Interviewer: The target is small ribosomal subunit protein uS8: MAVTRRSRQVGGSHTDDTTRSVPLCSRETTLFPNRAARPSSFLFPPYCRTGIMVRMNVLADALKSINNAEKRGKRQVLLRPCSKVIVRFLTVMMKHGYIGEFEIIDDHRAGKIVVNLTGRLNKCGVISPRFDVQLKDLEKWQNNLLPSRQFGFIVLTTSAGIMDHEEARRKHTGGKILGFFF

The starting binder is: GDDDDDDSDEAQFEFLRRMYEQMKKQGYSKEYIAEFLRKQAQFWARQGNIRLARMIIRLMLEFLQQ

A model of the two together, with the target as the first chain:
Amino acid sequence: MAVTRRSRQVGGSHTDDTTRSVPLCSRETTLFPNRAARPSSFLFPPYCRTGIMVRMNVLADALKSINNAEKRGKRQVLLRPCSKVIVRFLTVMMKHGYIGEFEIIDDHRAGKIVVNLTGRLNKCGVISPRFDVQLKDLEKWQNNLLPSRQFGFIVLTTSAGIMDHEEARRKHTGGKILGFFF
Amino acid sequence: GDDDDDDSDEAQFEFLRRMYEQMKKQGYSKEYIAEFLRKQAQFWARQGNIRLARMIIRLMLEFLQQ
């Protein structure tokens, strides 16, 4: 009973009986995986909330999956979970032809996204925390951040939504740098 | 593998380094730039990308030494 207080005390009484009769070999295989470590360690899932605490973590994971799939020459990649930020980022990349079309799959959970890959995407990444950029300075940031003037895009979060730097300039709005692709 | 991730990390680091250079050109304070780099390193360490986090910390330390 009190042992359940972070395994501060003793294991169960039945464990003692088993220990008396069973060689230490059984101890090594069963004692750690069964007693408290493996199955009870499975209750460590409070760590699983770490991903929930950081919304940008989901986008970074999605972009990493895309990068890895492109490097391996795959034609498709599956992203999980589906989120509005990921969908909008993918929409910007698709609009410029860096990825193919993608399909959102409703699995009655957080959703999934199947992205068709064209092989044109060299790299995509996320900036977290986001970095403020004023419209008047946007060209300077673009010129210094992207590999060339003709290729690559900075993805911004603005009051009007997630968009590339060209659209932000057309809409006369500044924002925060969310990520990039090229 | 790890070799493939090196190219990925290098591209991400290069983008951050260019942001750092642009901040210097625009006259951001040393303290602000260092905090930006620290936060970026912390993010990538939390993602589990220790290699990229170390690259960013190295840049920050070199900058602070200037």

Designer: All structures and binding effects here are computed predictions, not experimental measurements.

Interviewer: What does Ser8Asp do in the binder's first helix?

Designer: It is predicted to bind better. Serine only grazes the target's Asn67, Lys71 and Lys123. Aspartate rests against Asn67 and forms salt bridges with both lysines, so matching their positive charge probably explains the gain. This becomes the best design so far.

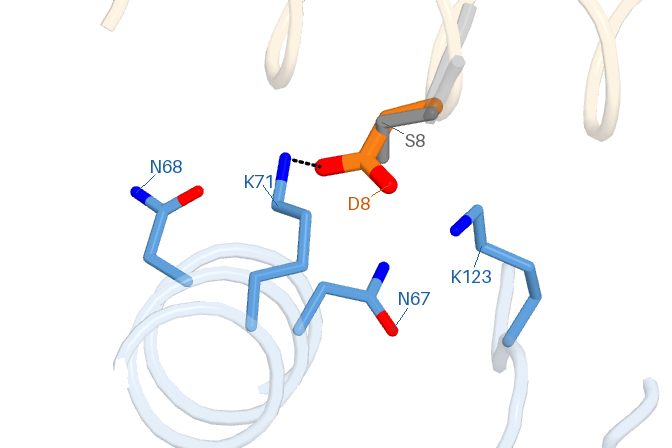
Ser8Asp, with the old side chain gray, the new one orange, and target Asn67, Asn68, Lys71 and Lys123 blue. Here and below, any dashes link polar atoms that lie close in one sampled model; a bond that most other predictions lack is treated as absent in the text.

Interviewer: And adding Asp4Thr + Phe43Ile + Arg46Gln + Gln47Gly?

Designer: That is expected to reduce affinity sharply, with no reliable placement of the binder. Beforehand, Phe43 in its second helix lies against target Asn57, Val126 and Ser128, while Gln47 hydrogen-bonds to target Asp61 and the Asn57 backbone. Glycine cannot make those bonds and may weaken the helix, though no mutation can be blamed individually.

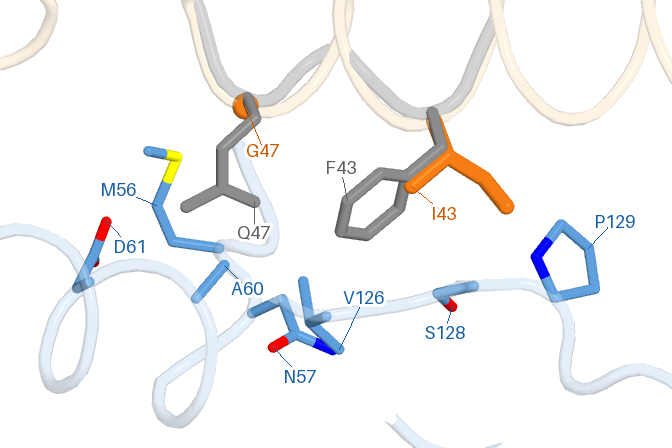
Phe43Ile + Gln47Gly overlaid on the earlier pose, near target Asn57, Asp61 and Val126.

Interviewer: What about Asp8Phe + Phe15Tyr + Arg18Ala + Gln26His?

Designer: It is predicted to bind far worse, and its pose is uncertain. It removes the charge behind Asp8's salt bridges and the arginine that bonds to the target's Leu146 backbone. It also adds a hydroxyl where binder Phe15 meets hydrophobic residues. Any of these could contribute.

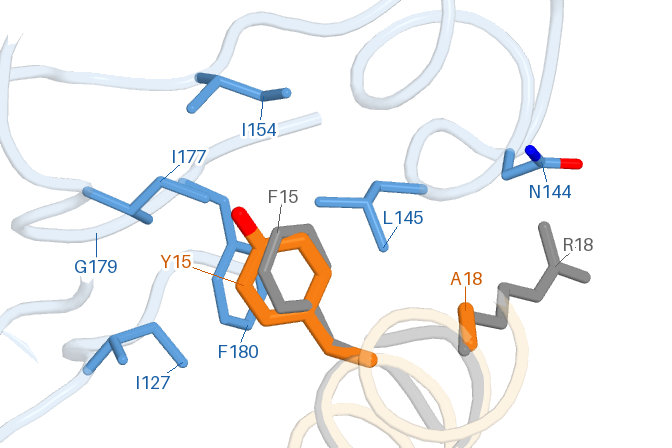
Phe15Tyr + Arg18Ala overlaid on the earlier pose, near target Ile127, Leu145 and Phe180.

Interviewer: How does Gln42Glu fare?

Designer: Predicted binding is about the same. Neither residue at this second-helix position keeps contact with the target, so the new charge has no evident partner. The mutation is not kept.

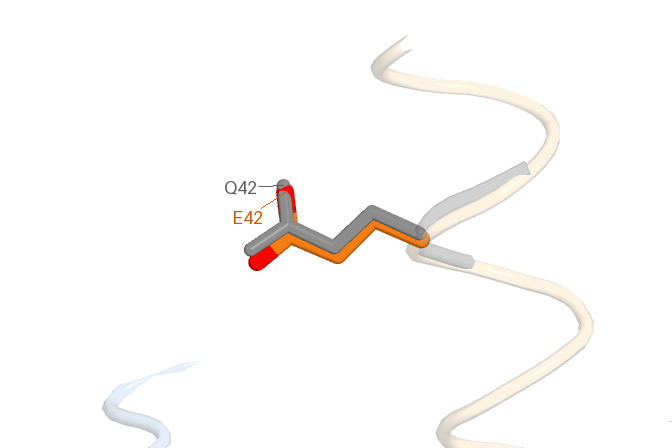
Gln42Glu, with no target residue close enough to draw.

Interviewer: And Met19Tyr, in the first helix?

Designer: It is predicted to destabilize the complex greatly. Methionine nestles among the target's Ile127, Phe131, Trp141 and Leu145, whereas tyrosine yields no dependable pose. I infer that this hydrophobic patch suits a flexible chain better than a rigid ring with a polar tip.

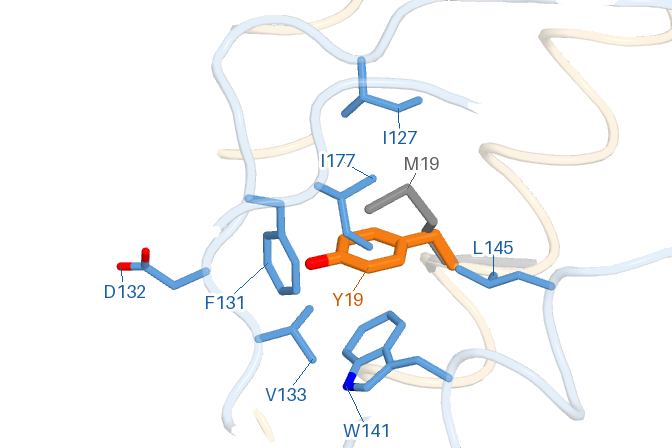
Met19Tyr overlaid on the earlier pose, among target Ile127, Phe131, Trp141 and Leu145.

Interviewer: What happens with Gln12Lys + Leu16Met + Arg18Val + Phe36Leu?

Designer: Expected affinity falls steeply, and the new contacts cannot be trusted. Binder Gln12 and Arg18 normally hydrogen-bond to the target backbone at Val126 and Leu146, while Leu16 and Phe36 touch target Ile127 and Phe131, respectively. Valine cannot replace arginine's bond, and the other mutations may disturb the fit, but their effects are inseparable here.

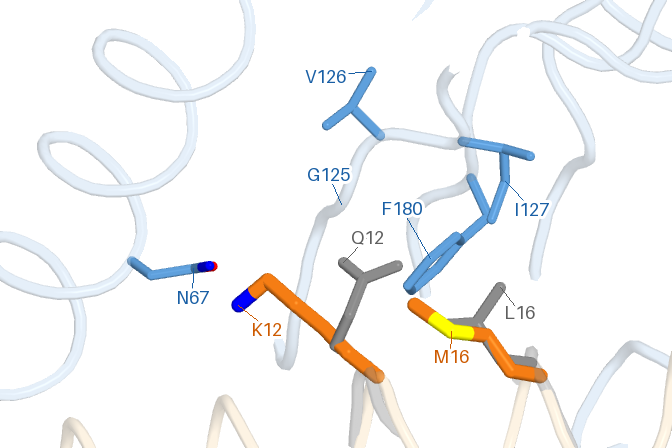
Gln12Lys + Leu16Met overlaid on the earlier pose, near target Val126, Ile127 and Phe180.

Interviewer: And Asp4Glu + Phe15Met + Arg18Leu + Lys25Glu?

Designer: This is predicted to bind much worse. Binder Met15 keeps target Leu145 and Phe180 as neighbours but trades Ile127 for Phe182. Leu18 still touches target Leu145 but lacks the backbone bond, and Glu4 loses hold of target Lys71. Position 25 only brushes the target either way. Altered packing and lost hydrogen bonds may share the blame.

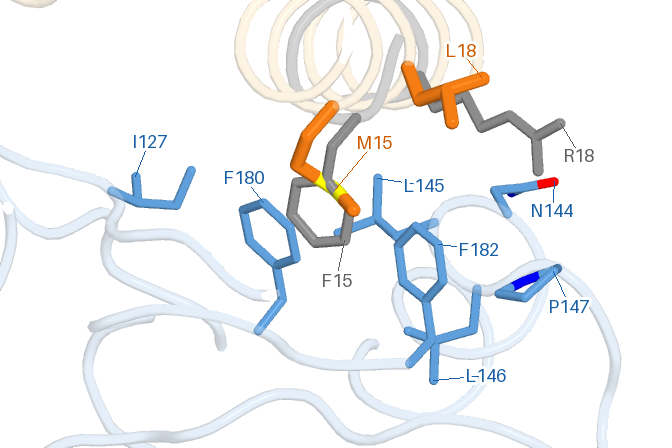
Phe15Met + Arg18Leu beside target Ile127, Leu145, Leu146, Phe180 and Phe182.

Interviewer: What does Phe15Leu do alone?

Designer: It is expected to reduce affinity greatly, leaving no convincing bound arrangement. The phenylalanine ring spans target Ile127, Leu145 and Phe180. Leucine is also hydrophobic, which suggests that the ring's size and flat shape matter too.

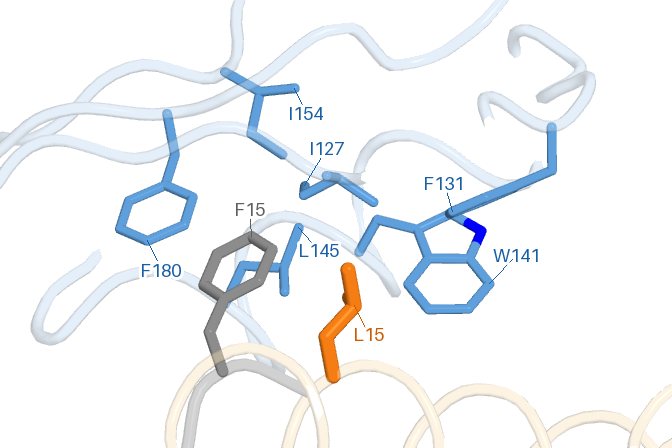
Phe15Leu near target Ile127, Leu145 and Phe180.

Interviewer: And Ile57Met, in the third helix?

Designer: Predicted affinity is essentially unchanged, consistent with neither side chain steadily touching the target. The binder keeps isoleucine.

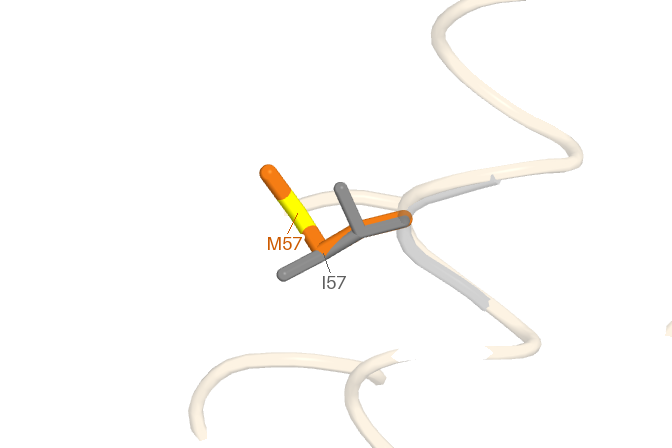
Ile57Met, with no target residue near enough to show.

Interviewer: How about Asp7Glu + Asp8Ser + Gln26Glu + Lys39Arg?

Designer: Together they are predicted to destabilize the complex severely, leaving the pose unresolved. Restoring Ser8 gives up the salt bridges, which probably explains part of the loss. Binder Gln26 and Lys39 previously lean on target Trp141 and Pro129, where a new charge or a bulkier tip might fit poorly.

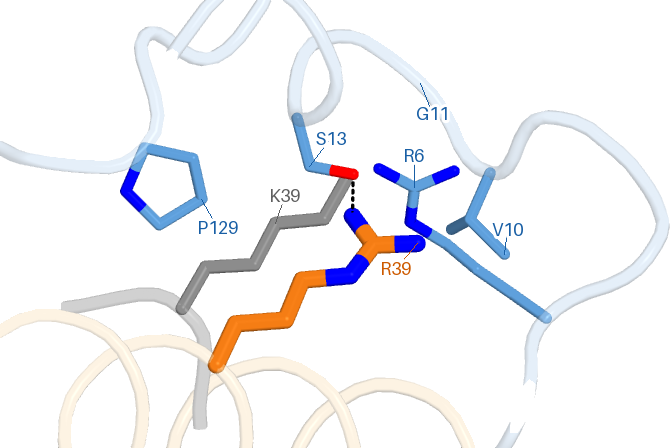
Lys39Arg with target Arg6, Val10, Ser13 and Pro129.

Interviewer: What comes of Asp5His + Phe15Met + Phe36Ile + Phe43Gln?

Designer: The variant is predicted to bind far worse and cannot be placed reliably. It strips away aromatic rings that meet the target around Phe180, Phe131 and Val126. Lost hydrophobic packing is a plausible cause, although this trial isolates none of the rings.

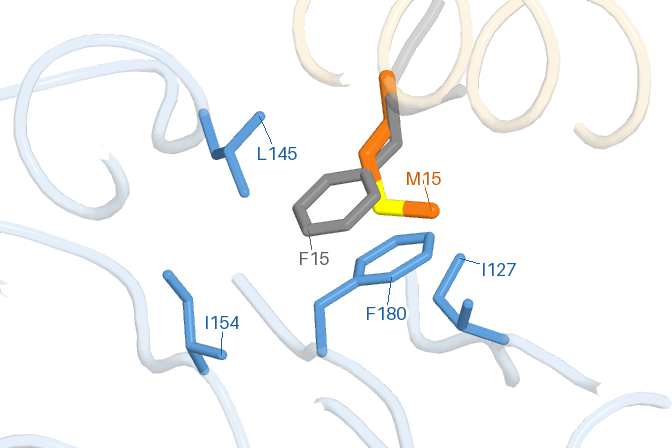
Phe15Met overlaid on the earlier pose, near target Ile127, Leu145, Ile154 and Phe180.

Interviewer: And Asp7Glu + Gln26Asn + Lys39Met + Gln40Ile?

Designer: They are expected to reduce affinity heavily, with no trustworthy pose. In the best design so far, Gln40 hydrogen-bonds to the target backbone at Ser128 and Pro129. Isoleucine's side chain cannot do that, and the shorter Asn26 might miss target Trp141. Both explanations are tentative.

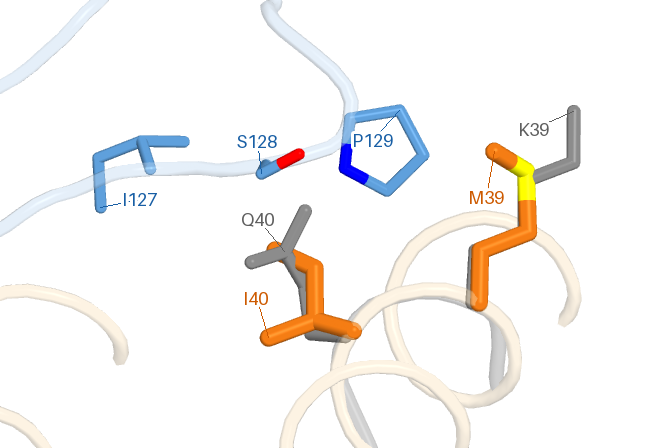
Lys39Met + Gln40Ile overlaid on the earlier pose, beside target Ile127, Ser128 and Pro129.

Interviewer: What about Met23Ile, in the first helix?

Designer: It is predicted to bind about equally well. Like methionine, isoleucine touches target Phe131 and Trp141, so either hydrophobic shape seems acceptable. Binder Gln22 and Tyr28 lose some packing at no clear cost. The mutation is not carried forward.

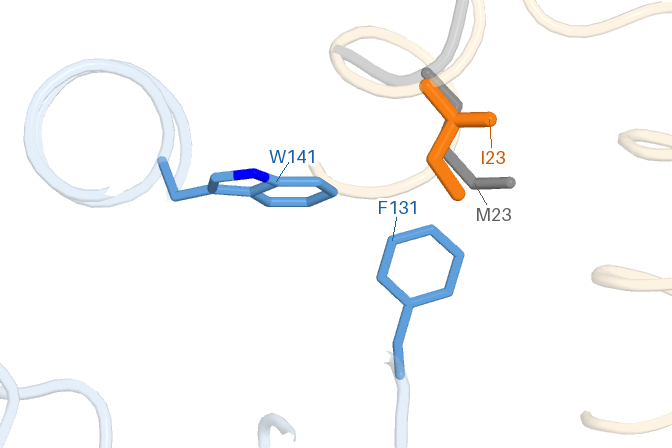
Met23Ile beside target Phe131 and Trp141.

Interviewer: And Asp4Gln, in the binder's opening loop?

Designer: Expected affinity stays about level. Aspartate touches target Lys71 and makes a backbone hydrogen bond with it, while glutamine has no lasting contact. That interaction may be dispensable, or offset by a new bond from binder Lys25 to target Asn144. The best design so far still carries only Ser8Asp.

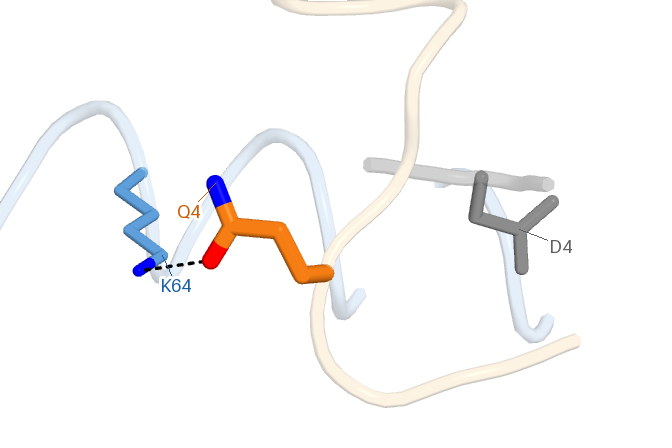
Asp4Gln near target Lys64, with the old binder overlaid on the new pose.

Interviewer: What happens with Asp4Tyr + Tyr20Gly + Gln22Met + Ile50Leu?

Designer: They are expected to enhance affinity, and all are kept. Tyr4 settles against target Lys64, while the binder's Asp5 takes over at Lys71 with a salt bridge. Met22 loses glutamine's hydrogen bond but still lies against target Lys140, Trp141 and Asn144, where a nonpolar chain may suit the tryptophan ring. Binder positions 20 and 50 make no steady target contact before or after.

Elsewhere, some packing by binder Leu16, Met23 and Gln47 is lost. Lys25 bonds to target Asn144, but it also does so in neutral trials, so that alone is unlikely to explain the gain. No single mutation can take the credit.

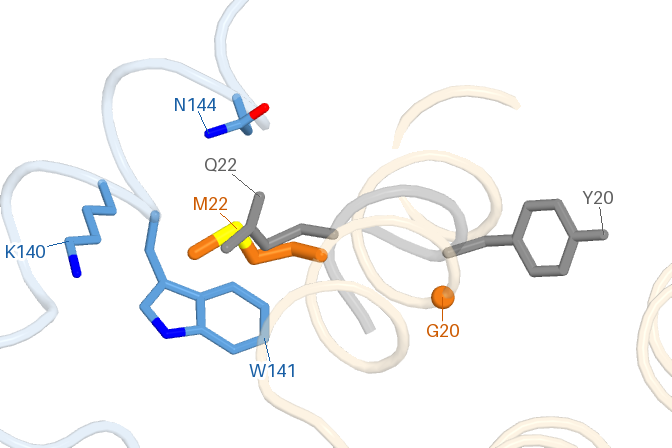
Tyr20Gly + Gln22Met with target Lys140, Trp141 and Asn144.

Interviewer: Which design is best overall?

Designer: Asp4Tyr + Ser8Asp + Tyr20Gly + Gln22Met + Ile50Leu, which has a confidently modelled interface and is predicted to bind far better than the start: GDDYDDDDDEAQFEFLRRMGEMMKKQGYSKEYIAEFLRKQAQFWARQGNLRLARMIIRLMLEFLQQ

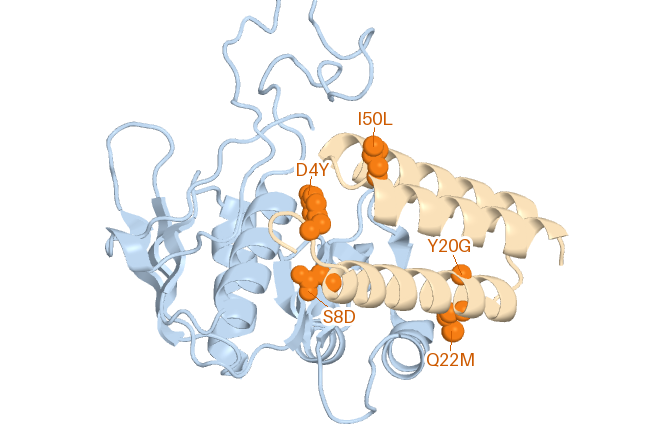
The final complex, with the target pale blue, the binder pale orange and side chains that differ from the start as orange spheres.

Interviewer: So what does this target want from a binder?

Designer: The predictions favor aspartate at binder position 8, pairing with target Lys71 and Lys123, plus phenylalanine at 15 and methionine at 19 against the hydrophobic surface around target Ile127 and Leu145. Single mutations support each choice.

Less directly, they favor keeping the binder's hydrogen-bonding Gln12, Arg18, Gln40 and Gln47, which reach the target backbone, and its aromatic Phe36 and Phe43. Tyr4 and Met22 are supported only as part of a group, while positions 23, 42 and 57 tolerate the conservative swaps tried.

They disfavor shrinking Phe15, putting tyrosine at 19, and combinations that strip away the binder's interface rings or the side chains bonding to the target backbone.